# Designing a nanobody against a VapC family toxin

An asparagine in one of the target's helices stands out at this site, because the starting binder meets it with three different side chains. The target is a type II toxin-antitoxin system VapC family toxin from a Chloroflexia bacterium, and the binder is a 115-residue nanobody. All structures and changes in binding described here come from computation, not measurement.

Target sequence: MRTLLDTCVISEMKRSDANPLVRAAVAQRGQDNLFVSAISLGEIQIGISLLPAGRRRMELERWFPDVVKGYADHILPIDLDTALIWGNLSARPQFRGRHRLSVDLLIAATALNHGMSVMTRNTKDFADTGVMLIDPWQGID

Starting nanobody: QVQLQESGGGLVQPGGSLRLSCAASGSNSRMGNAGWYRQPPGKQREWVATINIFGKTFYADSVKGRFAISRDNAKNTVYLQMNDLKPEDTAVYYCNAFINNRESWGQGTQVTVSS

Backbone model:
Amino acid sequence: MRTLLDTCVISEMKRSDANPLVRAAVAQRGQDNLFVSAISLGEIQIGISLLPAGRRRMELERWFPDVVKGYADHILPIDLDTALIWGNLSARPQFRGRHRLSVDLLIAATALNHGMSVMTRNTKDFADTGVMLIDPWQGID
Amino acid sequence: QVQLQESGGGLVQPGGSLRLSCAASGSNSRMGNAGWYRQPPGKQREWVATINIFGKTFYADSVKGRFAISRDNAKNTVYLQMNDLKPEDTAVYYCNAFINNRESWGQGTQVTVSS
């Protein structure tokens, strides 16, 4: 099944000590079925830009272009259809005025537009969006 | 229980057409996003086409312009119209859909394109 990886999964896969269940769940999908949102890549860039100059920042700055290159045309943009789905989600009473969820709702809207599942640890943040969720830390649901 | 049932497979000559159907059984079923995958002989299952809950369609490059996915919400059915079939389209075709917010797969239907 075609699967959109949330930011937390992308970050976990960088780690040398990545959770074996997460690594297995990602591998089971197959590379051709793995997608990322441009917004998730933007979140990673925020994290890098907030770091002070130093070894950790330089390590991430070397790593991040490889992630972008590795996903290539599997990086999904926020197009008009996604933005309109995001607007409809954001107007629902349970999401209205909750700015901290705006990124999660953009990821959900991307998955809904493309008919994909979302792989994430933060399944409660996607509740009531109508997107199918996979929590690889707890196994396949 | 809700199940997906594919139909419409068979043997055709190159250049021919087939229409696959995938119906959700059960009076309380509600089909969400739906799609078709295929498994060619000796290869892994690959994505073919998707139709989202808004009716927007997506296709693998190998089938663009030849295949058309559609849905009939009143019948809880998704279709795959396959035109200009080629030998490389030979595979078991699987329907995949979200039924009552759960992922479901059909049993598969064989499509064979042979001269």

Numbering runs sequentially along each chain, without an antibody scheme. The asparagine is the target's Asn113, which the binder's CDR2 loop reaches through Asn52, Lys56 and Phe58. In the binder's framework, Tyr37 packs against target Met1 and hydrogen-bonds to the backbone of target Arg2, while Trp47 rests on that same arginine.

Every substitution is in the binder. Each variant is built on, and compared with, the best design so far, called the incumbent.

Variant 1. What does R30Y+N52T+F98D do? In the binder, Arg30 of CDR1 has no steady target contact, Asn52 hydrogen-bonds to the backbone of target Asn113, and Phe98 of CDR3 packs against target Met132. Prediction: the combination ranks far worse, and the starting design remains the incumbent. The variant cannot be placed on the target with confidence, and this result alone does not show which substitution is responsible.

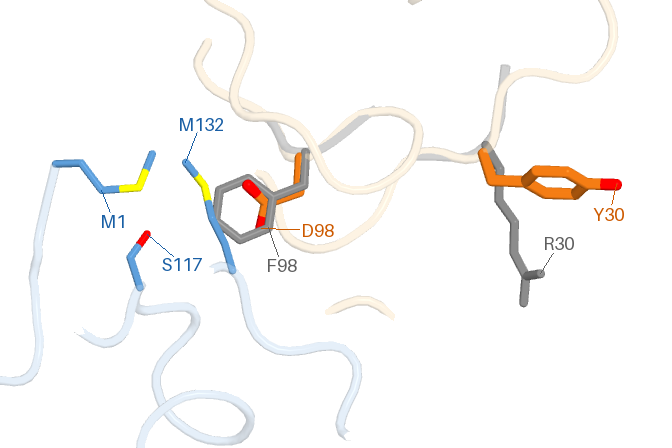
F98D and R30Y with target Met1, Ser117 and Met132; in the close-ups, old side chains are gray, new ones orange and target residues blue. Throughout, dashed lines are the polar contacts of just the one model drawn; the description keeps to bonds found in a majority of the models.

Variant 2. How does K56S fare? The binder's Lys56 forms salt bridges with target Asp79 and Asp81, packs against Asp81 and hydrogen-bonds to Asn113. Prediction: binding is greatly weakened, and the incumbent stays. No reliable pose emerges. Serine is short and uncharged, so it probably can neither reach these partners nor balance the aspartates' charge.

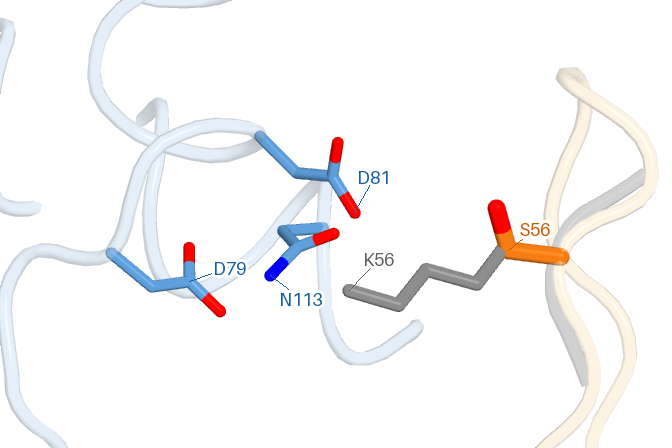
K56S with target Asp79, Asp81 and Asn113.

Variant 3. What happens with N52T alone? Threonine replaces the CDR2 amide that hydrogen-bonds to the backbone of target Asn113. Prediction: the substitution is strongly deleterious and is dropped. The binder's placement becomes uncertain. Threonine can donate a hydrogen bond, but its shorter, branched side chain may not deliver it to the right spot. This substitution could by itself account for variant 1.

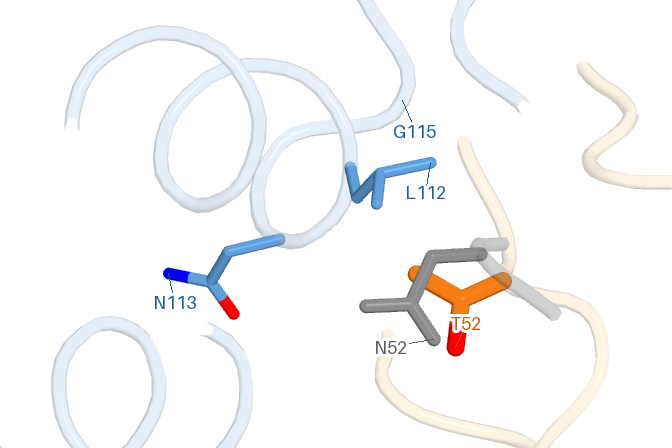
N52T beside target Leu112, Asn113 and Gly115.

Variant 4. What is the effect of N33V+F58Y+F98D? The binder's Asn33, in CDR1, lies against target Gly115. Its Phe58 packs on target Asn113 and His114, and its Phe98 on Met132. Prediction: this variant binds much more weakly, so the incumbent holds. There is no trustworthy pose to inspect, and the effects of a branched valine, an added hydroxyl and a new charge cannot be separated.

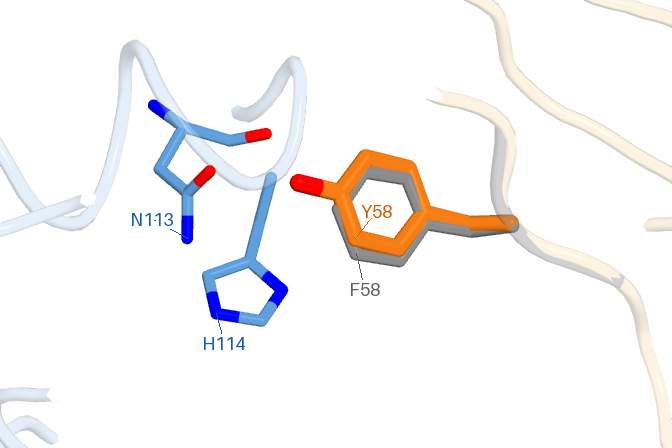
F58Y with target Asn113 and His114.

Variant 5. How does the interface respond to E103R? The binder's Glu103, in CDR3, only grazes target Met1. Prediction: the charge reversal is very harmful and is not kept. The complex has no well-defined arrangement. So light a contact does not explain the loss, but electrostatics might, since the target presents positive charge at Arg2 and Arg29.

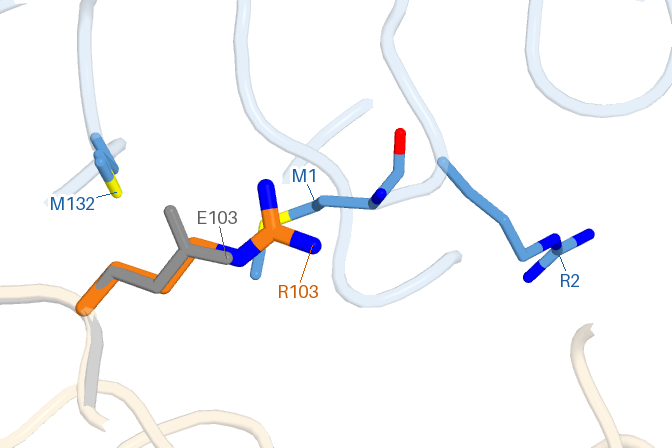
E103R near target Met1, Arg2 and Met132.

Variant 6. What does K56N do? An amide replaces the lysine that pairs with target Asp79 and Asp81 and hydrogen-bonds to Asn113. Prediction: it ranks far worse, leaving the incumbent in place. The pose is again unresolved. Asparagine offers hydrogen bonds, but these apparently cannot stand in for lysine's length and charge.

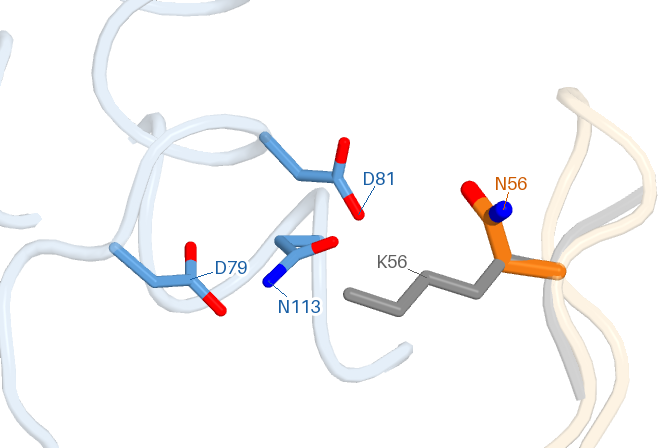
K56N beside target Asp79, Asp81 and Asn113.

Variant 7. How does F58I compare? The ring of the binder's Phe58 lies against target Asn113 and His114. Prediction: binding is much weaker, and the phenylalanine stays. No dependable pose is found. Isoleucine is also hydrophobic, which suggests that this spot needs the breadth or flat face of a ring.

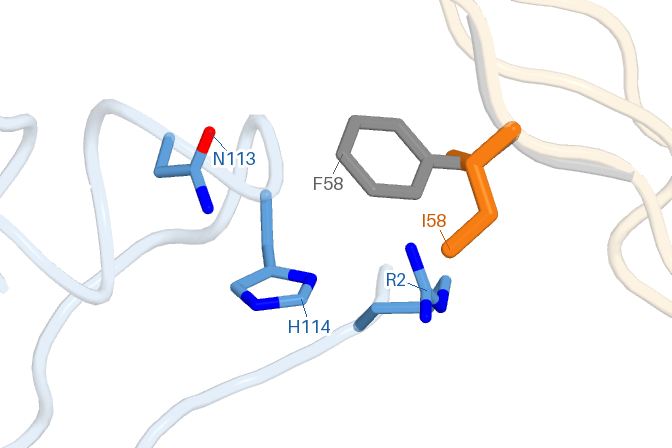
F58I with target Arg2, Asn113 and His114.

Variant 8. What follows from N52H? An imidazole ring takes the place of the amide bonded to the backbone of target Asn113. Prediction: the substitution is deleterious, though less so than threonine, and it is set aside. This variant also lacks a confident placement. Histidine has a nitrogen donor but is bulkier, so the two results at this position suggest a need for asparagine's particular geometry.

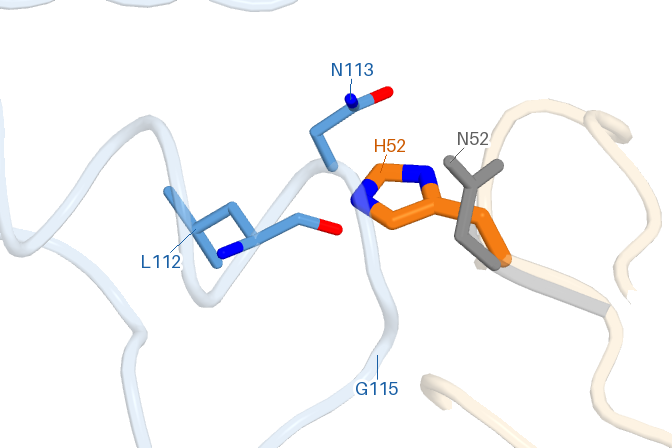
N52H near target Leu112, Asn113 and Gly115.

Variant 9. What does K56L do? Lys56 packs against target Asp81 as well as making its polar contacts with Asp79, Asp81 and Asn113. Prediction: leucine weakens binding severely, and the incumbent is unchanged. The binder finds no settled position. Leucine could offer packing, but no salt bridge or side-chain hydrogen bond. Serine, asparagine and leucine all lack a long, positively charged arm, which is the likely common cause.

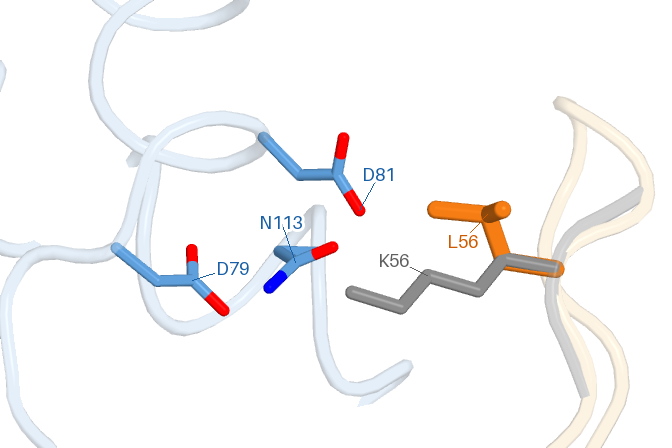
K56L with target Asp79, Asp81 and Asn113.

Variant 10. How does F98R fare? The binder's Phe98 rests its ring on target Met132. Prediction: arginine is highly harmful and is discarded. Without a credible pose, the reason is uncertain. As with E103R, extra positive charge in CDR3 may suit this part of the target poorly, and arginine's length could also be hard to accommodate.

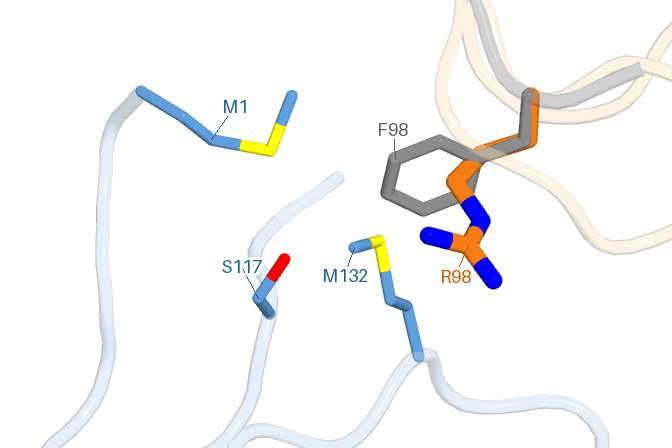
F98R near target Met1, Ser117 and Met132.

Variant 11. What comes of I53G+R102K+E103K? Neither Ile53 in the binder's CDR2 nor Arg102 in its CDR3 touches the target steadily, and Glu103 just brushes target Met1. Prediction: the set ranks far worse and is not carried forward. Its pose is unreliable. The charge reversal at 103 echoes variant 5, but glycine could also loosen CDR2, so no single cause is established.

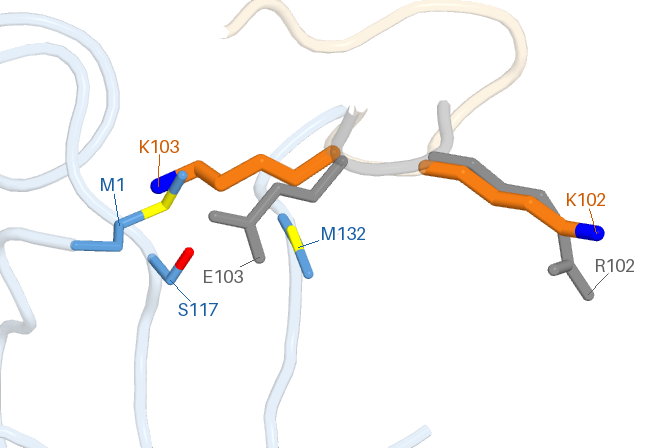
E103K and R102K with target Met1, Ser117 and Met132.

Variant 12. What does N33W+K56Q+F98Q do? In the binder, Asn33 packs on target Gly115, Lys56 engages Asp79, Asp81 and Asn113, and Phe98 packs on Met132. Prediction: the variant binds far more weakly, and the incumbent remains. No clear binding mode appears. Losing the lysine's charge may be enough, judging by the single substitutions there, although the other two changes could contribute.

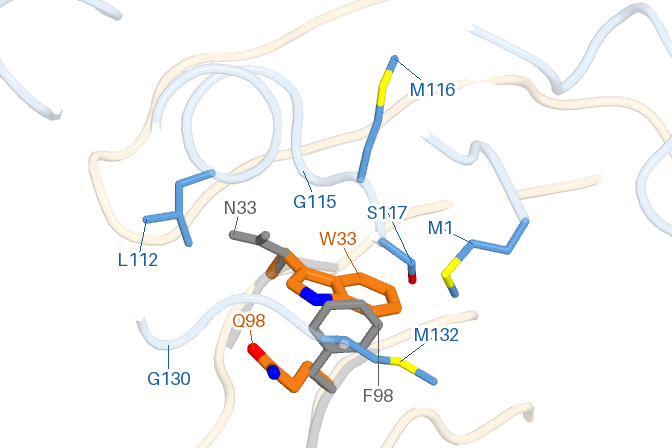
N33W and F98Q with target residues including Met1, Leu112, Gly115 and Met132.

Variant 13. What is the effect of N33F? The binder's Asn33 sits against target Gly115, a loop residue with no side chain. Prediction: the substitution is strongly deleterious and is left behind. The complex cannot be modelled confidently. Packing against glycine means lying close to the target's backbone, which probably leaves too little room for a ring.

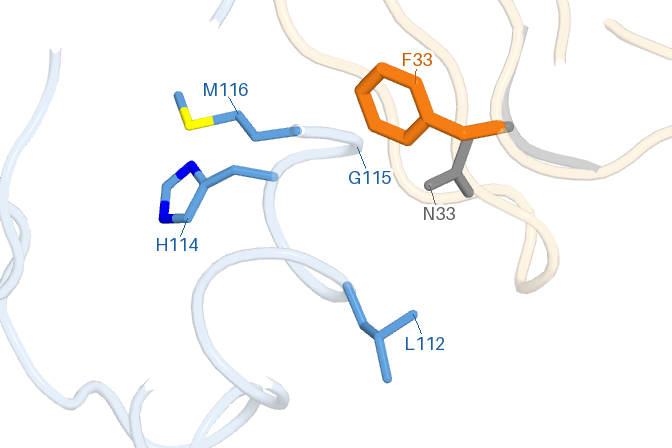
N33F beside target Leu112, His114, Gly115 and Met116.

Variant 14. How does F54Y+N96T+E103P compare? The binder's Phe54, in CDR2, packs on target Ile85, while Asn96 and Glu103 in CDR3 each touch target Met1 only lightly. Prediction: binding is greatly weakened, so the starting design is still the incumbent. The pose is undetermined. Proline removes a negative charge and constrains the backbone, but its effect is not isolated from the other two.

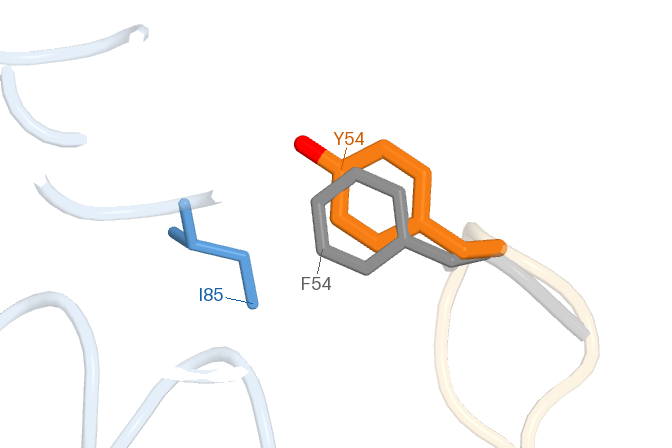
F54Y with target Ile85.

Variant 15. What does M31I do? The binder's Met31, in CDR1, has no steady contact with the target. Prediction: the variant ranks better and becomes the incumbent. Ile31 makes no steady contact either, but elsewhere the binder's Asn96 now packs against target Met1. The branched side chain may help settle CDR1 and its neighbours, though the contacts do not reveal how.

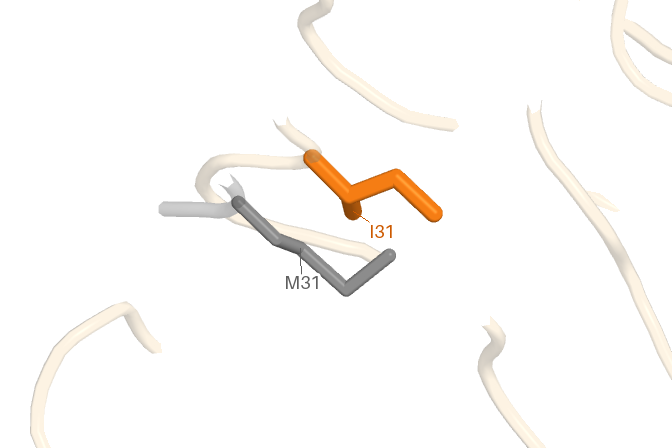
M31I, with no target residue close enough to be drawn.

Variant 16. How does F98D fare in the design carrying Ile31? Here the binder's Phe98 packs against target Met1, Ser117 and Met132. Prediction: aspartate is highly beneficial, and this variant takes over as the incumbent. Asp98 keeps only the Met132 contact, while the binder's Glu103 gains packing on Met132. The smaller side chain may let Glu103 approach, and negative charge may suit a region where arginine fares badly. F98D also appears in variants 1 and 4, but with other substitutions and without Ile31, so a combination's result need not apply to each member.

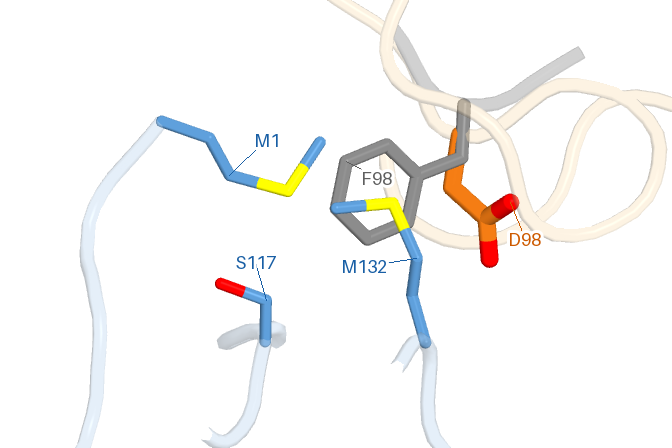
F98D with target Met1, Ser117 and Met132.

Variant 17. What does R30Y+N33A+F54Y do? In the incumbent, Arg30 has no steady target contact, Asn33 packs on target Gly115, and Phe54 packs on target Ile85 and Leu112. Prediction: together the substitutions strengthen binding, and all three are kept. Tyr30 has no steady contact, Ala33 still lies on Gly115, and Tyr54 retains Ile85 but not Leu112. The binder's Asn52 gains packing against target Asn113. A small alanine might allow a closer fit, consistent with the result for phenylalanine, but none of the three can be credited individually.

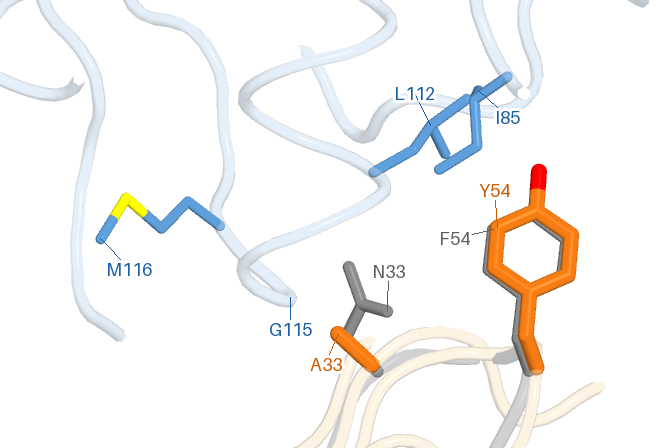
N33A and F54Y with target Ile85, Leu112, Gly115 and Met116.

The best design overall is variant 17, which carries R30Y+M31I+N33A+F54Y+F98D. It has a confidently modelled interface and is predicted to bind far more tightly than the starting nanobody.

Final nanobody: QVQLQESGGGLVQPGGSLRLSCAASGSNSYIGAAGWYRQPPGKQREWVATINIYGKTFYADSVKGRFAISRDNAKNTVYLQMNDLKPEDTAVYYCNADINNRESWGQGTQVTVSS

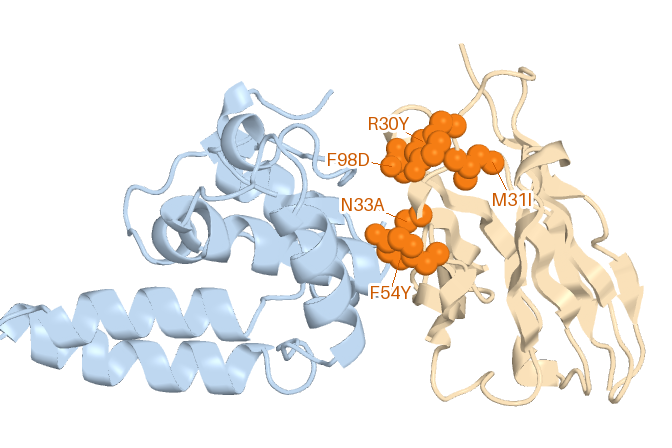
The whole final complex, with the target pale blue, the binder pale orange and side chains that differ from the start as orange spheres.

What does this target want from a binder? Around target Asn113, the predictions favor keeping the binder's Asn52 for its backbone hydrogen bond, Phe58 for packing on Asn113 and His114, and Lys56 for its hydrogen bond to Asn113 and salt bridge to Asp81. They disfavor threonine or histidine at 52, uncharged residues at 56 and isoleucine at 58. An aromatic ring at binder position 54 covers target Ile85. Against target Gly115, where the binder's Thr50 also packs, the predictions favor a small residue at binder position 33 over a bulky ring.

Near target Met1 and Met132, the predictions favor acidic residues in CDR3 and disfavor added positive charge. The binder's Asp98 packs on Met132, while its Glu103 packs on both methionines, hydrogen-bonds to the Met1 backbone and forms a salt bridge with target Arg29. The binder's Asn96 adds packing on Met1. Framework residues Tyr37 and Trp47 hold the target's first two residues, although no variant tests them. Away from the contact surface, the predictions favor isoleucine over methionine at binder position 31.